The target is a DUF982 domain-containing protein from the Rhizobium/Agrobacterium group. The site is a largely helical surface, where alanines, leucines and a tyrosine sit among charged residues and neighboring loops.

Target sequence: MATADVLWNIPVYVRLQNGAEKSFQSVHDTLDFLENEWPSPRGAYHDAAVISCRKALNRQTSPAVSKELFLAACLEAGLAVRNNMRPGSHHSSPTVHRGL

The binder is a 125-residue nanobody, which starts as: QVQLVESGGGLVQAGGSLRLSCAASGFTFSNYIMAWFRRAPGKEREFVAAIEWSSGSTFYADSVKGRFTISRDHAKNTVSLQMNSLRPEDTAVYYCAAFFIYTRDGPVTDPAVYWGQGTRVTVSA

Predicted structure:
Amino acid sequence: MATADVLWNIPVYVRLQNGAEKSFQSVHDTLDFLENEWPSPRGAYHDAAVISCRKALNRQTSPAVSKELFLAACLEAGLAVRNNMRPGSHHSSPTVHRGL
Amino acid sequence: QVQLVESGGGLVQAGGSLRLSCAASGFTFSNYIMAWFRRAPGKEREFVAAIEWSSGSTFYADSVKGRFTISRDHAKNTVSLQMNSLRPEDTAVYYCAAFFIYTRDGPVTDPAVYWGQGTRVTVSA
């Protein structure tokens, strides 16, 4: 089944257990992370995020719903999350990337 | 029909306190994450705090830890956000959200997120 990717308007930033921060803005990449790289036991919110990402890629739910359920899965896993623009990362004024 | 109604917003001076409340109807609070998000002028909506309804486990954004407290009241079907030591950068519209992800019969088949209309908080210098 071929599906076009979907982007969130603002990335979700997740601090992994090793301290590294990873950014997620592609529903396809987020689904891959949930399915293949998830660092904790699967819980009900992990499973909901997977379902929601699959539905978003199939245009069966909004991209915003998939982002919000991914946030919930991260909270379940005890991962630190933020979903705002990272302040002060460059000299120029921050630019918000927008997806479709 | 699911409804979330926020209340308690208003104008408050920096250093002050405010308590937001979110009344839920149209579903039971058995297996939900209830959360507060906020949207400041010119910015995107950001996570503030969450509570897992059944366990009472709480989660906070770093920017509000130690100042904000989320709590739940089973009898009133409400979630509250106590906001202390308020700063001008806390100025935003605050939204209540419910992450409905569990059915009585087993695995989640149709996860949903419900949003309230928002309540405005203005913190003056």
């Amino acid at each position: 089944m071929a599906t076009a990717d979907v982007l969130w308007n603002i990335p979700v930033y997740v601090r992994l257990q090793n301290g590294a921060e990873k950014s997620f803005q592609s529903v396809h990449d987020t689904l891959d992370f949930l399915e293949n790289e998830w660092p904790s036991p699967r819980g009900a919110y992990h499973d909901a995020a997977v379902i929601s990402c699959r539905k978003a890629l199939n245009r069966q739910t909004s991209p915003a719903v998939s982002k919000e359920l991914f946030l919930a899965a991260c909270l379940e896993a005890g991962l630190a999350v933020r979903n705002n623009m990272r302040p002060g990362s460059h000299h120029s004024s921050p630019t918000v990337h927008r997806g479709l | 029909q699911v409804q979330l109604v926020e209340s308690g917003g208003g104008l408050v001076q920096a250093g002050g306190s405010l308590r937001l409340s979110c009344a839920a109807s149209g579903f039971t609070f058995s297996n939900y994450i209830m959360a507060w998000f906020r949207r400041a002028p010119g910015k995107e909506r950001e996570f503030v705090a969450a509570i897992e309804w059944s366990s009472g486990s709480t989660f906070y954004a770093d920017s509000v830890k130690g100042r904000f407290t989320i709590s739940r009241d089973h009898a009133k079907n409400t979630v509250s956000l106590q906001m202390n030591s308020l700063r001008p950068e806390d100025t935003a519209v605050y939204y209540c959200a419910a992450f409905f992800i569990y059915t009585r019969d087993g695995p989640v088949t149709d996860p949903a997120v419900y949003w309230g209309q928002g309540t405005r908080v203005t913190v003056s210098a």

All structures and binding effects here come from computation, not measurement. Residues are numbered sequentially along each chain, not by an antibody scheme. Every mutation is in the binder, and each mutant is compared with its parent, the best design up to that point.

Does the mutant with F99→V and P111→T bind more tightly than the starting design? No, predicted binding is weaker. Both positions are in CDR3: F99 rests against target E68 and A72, while P111 nestles among target A48, I51 and L69. With a smaller side chain at one and a polar one at the other, the mutant has no reliable modelled pose. Lost hydrophobic packing is a plausible cause, though either mutation could be responsible.

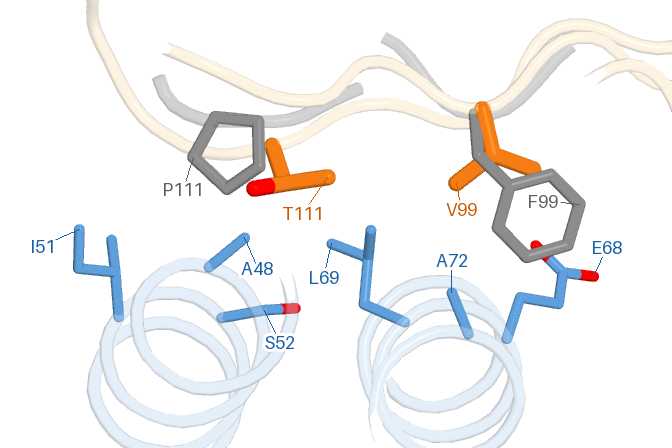
P111→T and F99→V are overlaid on the parent's pose near target A48, I51, E68, L69 and A72, with old side chains gray, new ones orange and target residues blue. These views use one predicted model apiece and draw its polar contacts as dashes; the description keeps to bonds found in a majority of the models.

Would P111→L alone disrupt binding? Yes, binding is predicted to suffer, and again the binder cannot be placed with confidence. Leucine is hydrophobic, so greasiness alone seems insufficient for the target's A48, I51 and L69 patch. Proline's compact ring, or the way it constrains the loop, probably matters.

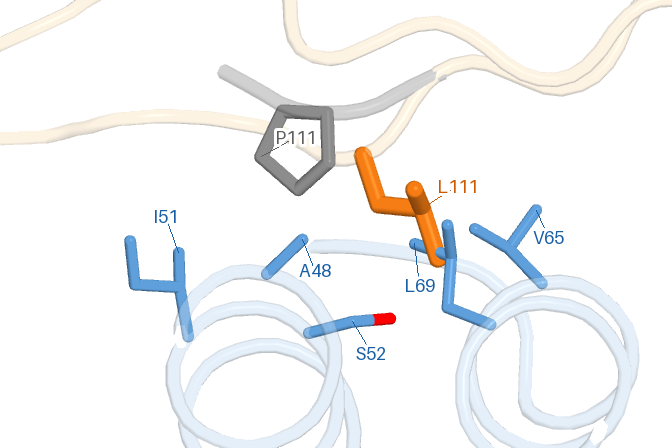
P111→L is overlaid on the parent's pose beside target A48, I51 and L69.

What do S57→R and I101→V do to the strength of the complex? They strengthen it greatly in the prediction, and this mutant becomes the parent. In CDR2, S57 has no lasting contact, whereas the longer arginine hydrogen-bonds to the backbone of target L75 and E76. In CDR3, valine keeps isoleucine's contacts with target A44 and A48 but lets go of Y45.

The binder also shifts: its E46 and F47 gain packing against target N84 and L71, respectively, and its W115 loses a hydrogen bond to target E68. Arginine's reach is an attractive explanation, but the two mutations cannot be credited separately.

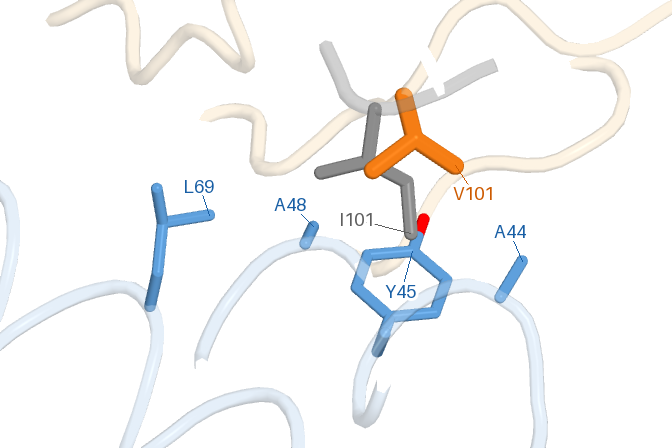
I101→V is shown with target A44, Y45, A48 and L69.

Would Y32→V with F99→Y be a step backward? Yes, predicted binding worsens. CDR1 position 32 only grazes target Y45 with either side chain. Y99 keeps phenylalanine's contacts with target Y45, E68 and A72 and adds a hydrogen bond to E68. Elsewhere in CDR3, however, V101 leaves target A48, P111 leaves target I51, and D110 loses its salt bridge to target K55. An extra hydrogen bond does not guarantee a better interface.

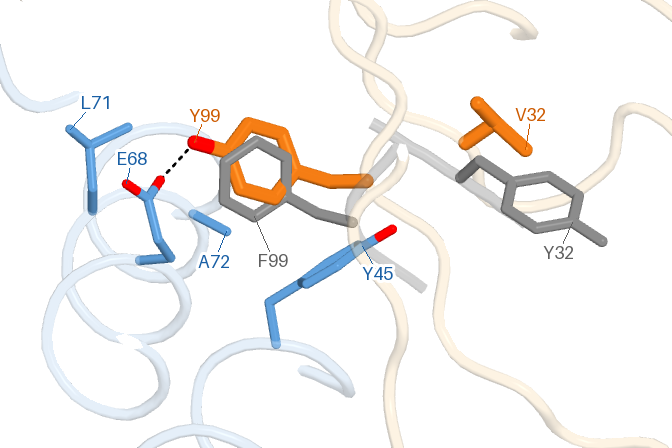
F99→Y and Y32→V are shown with target Y45, E68, L71 and A72.

Is the F100→L mutant predicted to be the better binder here? No, it comes out worse. Neither side chain at this CDR3 position holds a steady contact, but the pose moves. Binder I33 and R57 lose their contacts with target L75, and binder F47 comes away from target L71. The effect looks indirect, perhaps acting through the loop's shape.

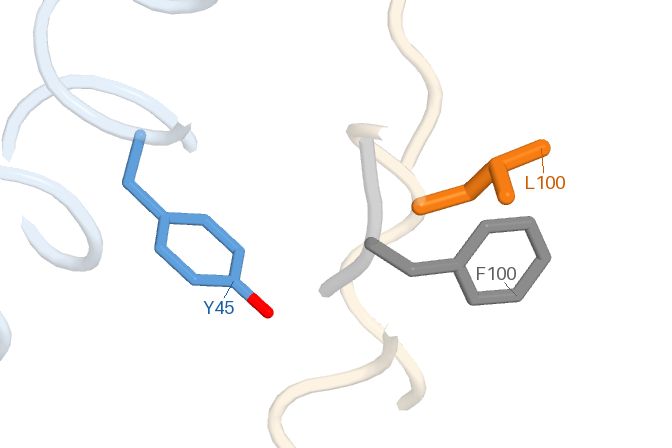
F100→L is shown near target Y45.

Does V101→L give tighter binding than the parent? No, computed binding is much weaker. Valine sits against target A44 and A48, while leucine meets target Y45 and A48 in a shifted pose. Binder N31 loses its backbone hydrogen bond to target Y45, and binder I33 loses touch with target L75. Leucine branches farther from the backbone than valine or isoleucine, which may fit poorly against this helix.

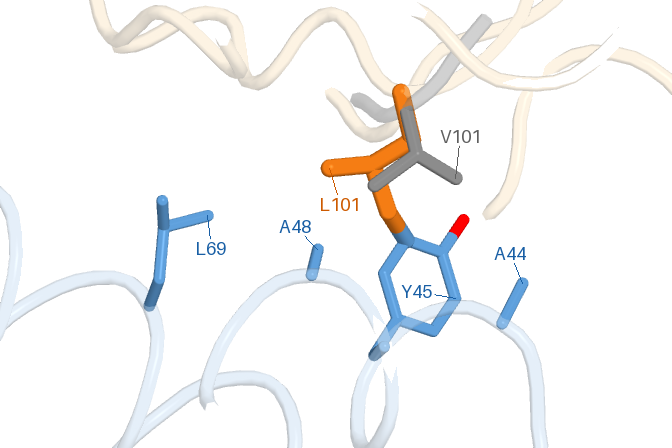
V101→L is shown with target A44, Y45, A48 and L69.

Would I33→L with F99→L disrupt binding? No, predicted binding looks undisturbed, and the parent stays. In CDR1, L33 keeps the backbone hydrogen bond to target Y45 and the packing against Y45 and A72, but loses target L75. L99 trades phenylalanine's contacts with target Y45, E68 and A72 for one with L69. The pose shifts, and binder N31, F37 and R57 each give up a contact. The contacts do not explain the tie, though both replacements preserve hydrophobic bulk.

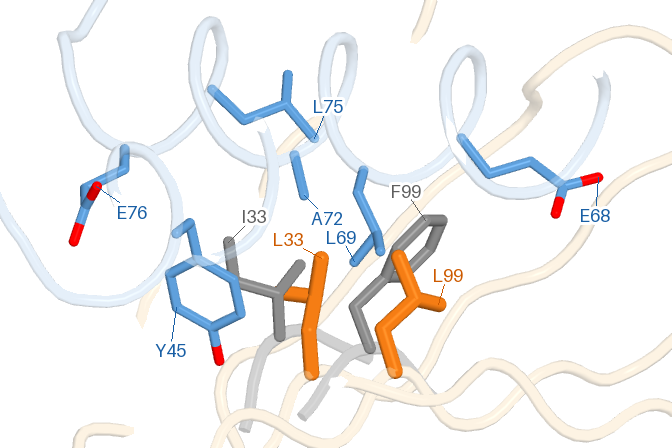
I33→L and F99→L are shown with target Y45, E68, L69, A72 and L75.

What does P107→R do to the strength of the complex? It is predicted to strengthen it, and the mutation is carried forward. Neither proline nor arginine at this CDR3 position engages the target steadily, but the neighboring V108 now lies against target A44 and D47. Meanwhile, binder V101 leaves target A48, and binder T109 and D110 lose their hydrogen bond and salt bridge to target K55. Removing proline may let the loop settle more favorably, and the K55 contacts appear dispensable.

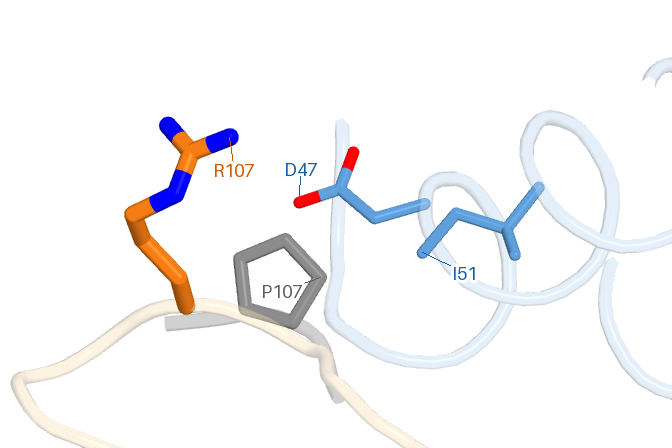
P107→R is shown near target D47 and I51.

Would I33→N set the binder back? Yes, predicted binding worsens sharply. Isoleucine lies against target Y45 and hydrogen-bonds to it through the backbone, while the asparagine mutant has no trustworthy pose. An amide is probably a poor substitute for a hydrocarbon beside that aromatic ring.

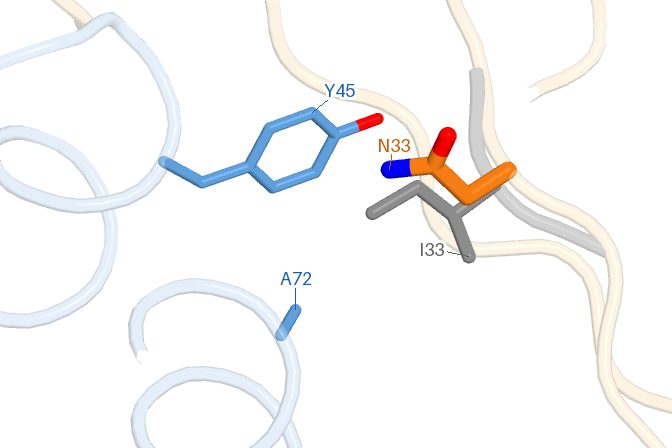
I33→N is overlaid on the parent's pose beside target Y45 and A72.

Is the F59→Q mutant expected to be the better binder? No, it is predicted to be comparable, and it is not kept. Glutamine at this CDR2 position still leans on target L75 and adds a hydrogen bond to the backbone of target L79. Binder A50 gains contact with target L75, while binder F47 loses target L71. These changes may roughly cancel.

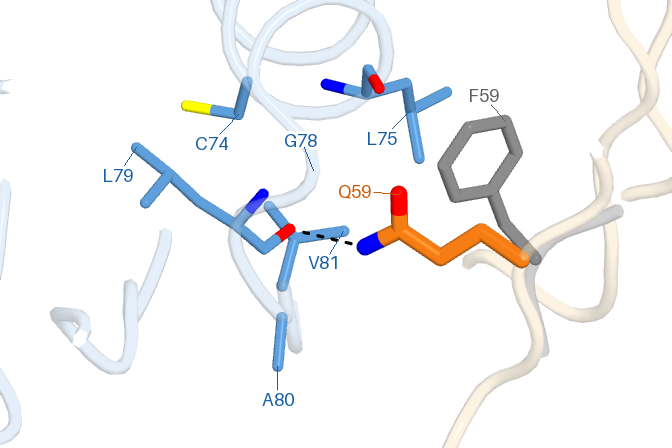
F59→Q is shown with target L75, G78, L79 and V81.

Does the mutant with P111→L and V113→N hold the target more tightly? No, modelled binding is far weaker. In the parent, P111 covers target A48, I51 and L69, and its CDR3 neighbor V113 covers target E68 and L69. No dependable pose emerges for the mutant. P111→L is already unfavorable alone in the starting design, and a polar residue beside target L69 may add to the cost.

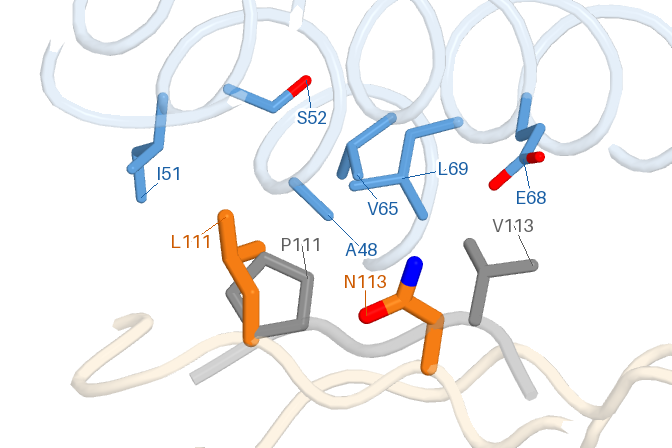
P111→L and V113→N are shown with target A48, I51, E68 and L69.

Would F100→L disrupt binding in the current parent? No, it enhances predicted binding, and this mutant becomes the parent. Both side chains merely brush target Y45, but binder V101 regains its contact with target A48. The same mutation is unfavorable in the earlier parent, which differs only in having proline at 107. This suggests that positions 100 and 107 jointly shape CDR3, so a result at one depends on the other.

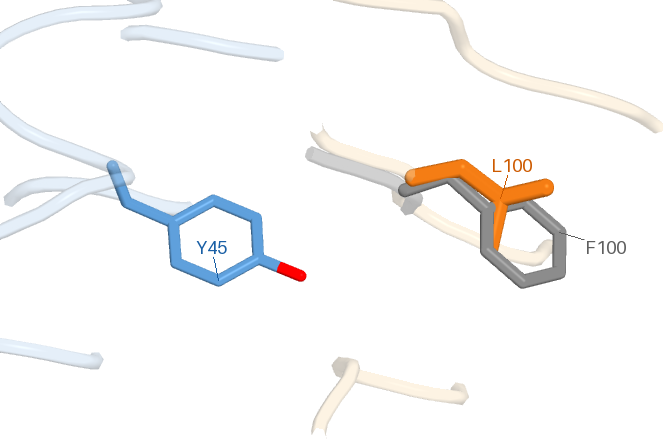
F100→L is shown beside target Y45.

What do F59→Y and L100→Y do to the complex? They weaken it in the prediction. Y59 keeps the packing against target L75 and adds a hydrogen bond to its backbone, while Y100, like leucine, only skims target Y45. Binder N31 gains a backbone hydrogen bond to that tyrosine. However, binder R57 loses its bonds to target L75 and E76, and binder V101 slips off target A48. Those losses may outweigh the gains, though neither mutation can be singled out.

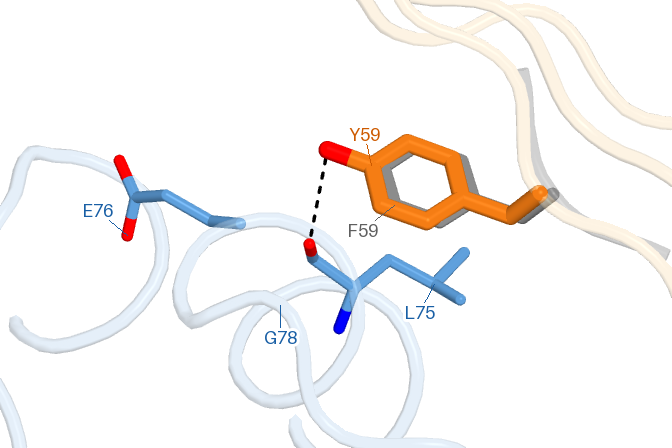
F59→Y is shown with target L75, E76 and G78.

Would R57→K with T109→E be a step backward? Yes, computed binding worsens. Lysine keeps the positive charge but loses arginine's hydrogen bonds to the backbone of target L75 and E76. In CDR3, E109 gives up threonine's faint contact with target I51 and K55. As the pose shifts, binder Y32 gains a backbone hydrogen bond to target Y45, and binder V101 leaves target A48. Arginine's broad hydrogen-bonding tip may matter more than its charge, although the glutamate could also contribute.

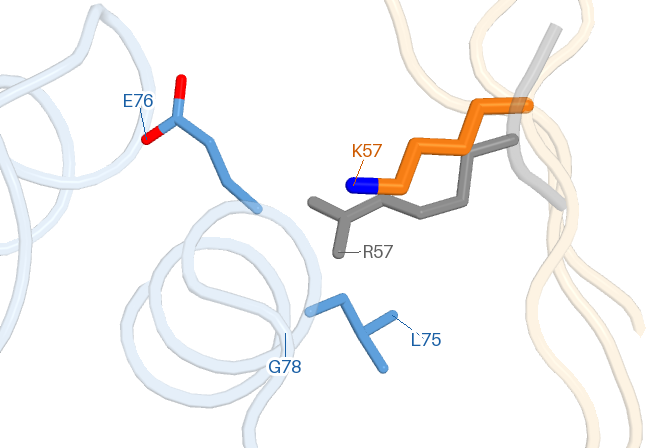
R57→K is shown with target L75, E76 and G78.

Is the F59→P mutant predicted to bind better? No, about the same, so the parent stays. Proline touches target L75, as phenylalanine does, which suggests that this contact needs no aromatic ring.

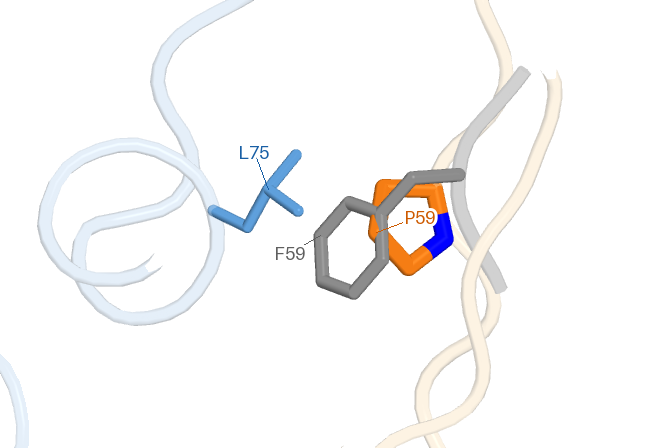
F59→P is shown beside target L75.

Do I33→V and V113→Y tighten binding? No, it is predicted to be much weaker. The parent's I33 meets target Y45 and its V113 meets target E68 and L69, but the mutant cannot be reliably positioned. Tyrosine may be too bulky at 113, valine too short at 33, or both.

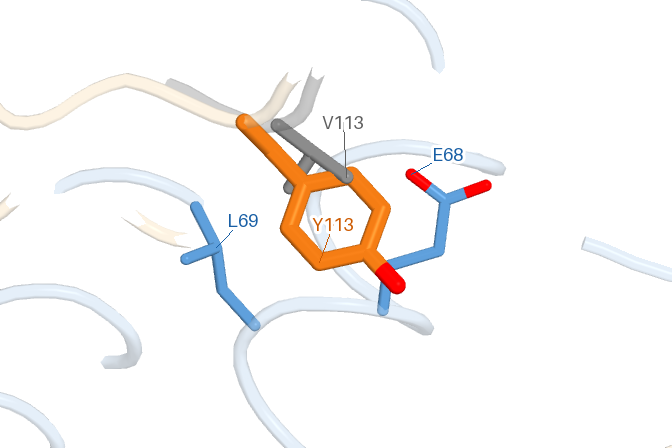
V113→Y is overlaid on the parent's pose beside target E68 and L69.

Would V113→A disrupt binding? Yes, predicted binding weakens. Alanine still touches target E68 but no longer reaches L69. Binder R45, in the framework, gains a salt bridge to target E68, which apparently does not make up for the missing hydrophobic contact.

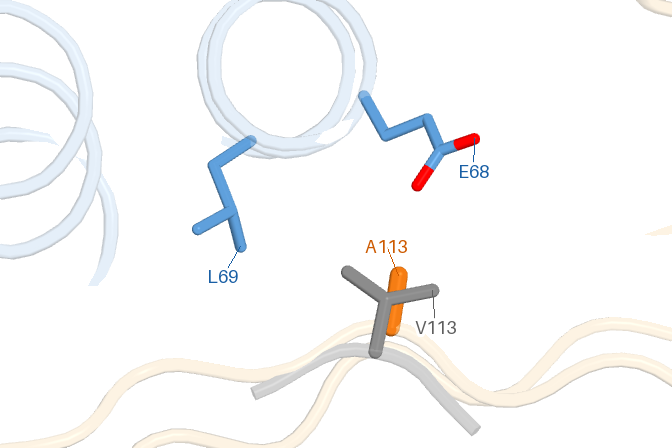
V113→A is shown with target E68 and L69.

What does F59→R do to the strength of the complex? Nothing notable in the prediction, and phenylalanine stays. R59 retains the contact with target L75, hydrogen-bonds to its backbone and reaches target G78. In exchange, binder R57 loses its own bond to that backbone, and binder F47 leaves target L71. The new arginine seems to take over part of its neighbor's job.

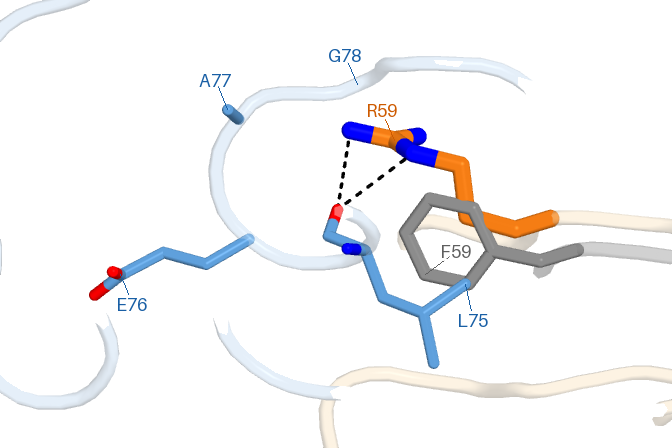
F59→R is shown with target L75, E76, A77 and G78.

The best design in the series carries S57→R, F100→L, I101→V and P107→R. It is predicted to bind far better than the starting design, with a confidently modelled interface.

Its sequence is: QVQLVESGGGLVQAGGSLRLSCAASGFTFSNYIMAWFRRAPGKEREFVAAIEWSSGRTFYADSVKGRFTISRDHAKNTVSLQMNSLRPEDTAVYYCAAFLVYTRDGRVTDPAVYWGQGTRVTVSA

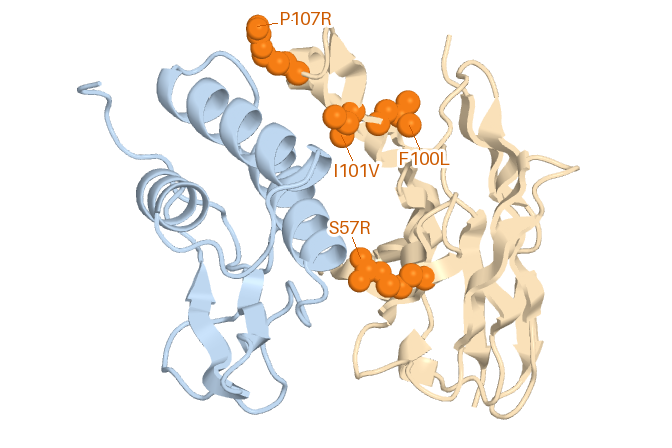
The whole final complex is shown with the target pale blue, the binder pale orange and the side chains that differ from the start as orange spheres.

What this target wants, according to the predictions, is closely fitted hydrophobic side chains against its helices. In CDR3, they favor V101 against target A44, Y45 and A48, P111 against target A48, I51 and L69, and V113 against target E68 and L69, with binder V108 extending the patch. Binder I33 and F99 cover target Y45, although a pair of leucines is tolerated. The framework contributes too, though it is not varied here: F37 and F47 cover target L71, and binder residues 44 to 46 hydrogen-bond to target N9, N83 and N84.

In CDR2, the predictions favor arginine at 57, reaching the backbone of target L75 and E76, while position 59 accepts phenylalanine, glutamine, proline or arginine. They also favor arginine at binder position 107 and, with that in place, leucine at 100, both apparently acting through loop shape. They disfavor asparagine at 33, leucine at 101, replacing P111 and shrinking V113. Polar or bulky residues at 113 and lysine at 57 also look risky, though each appears only alongside another mutation. Added hydrogen bonds and salt bridges often bring no predicted benefit when existing packing is lost along the way.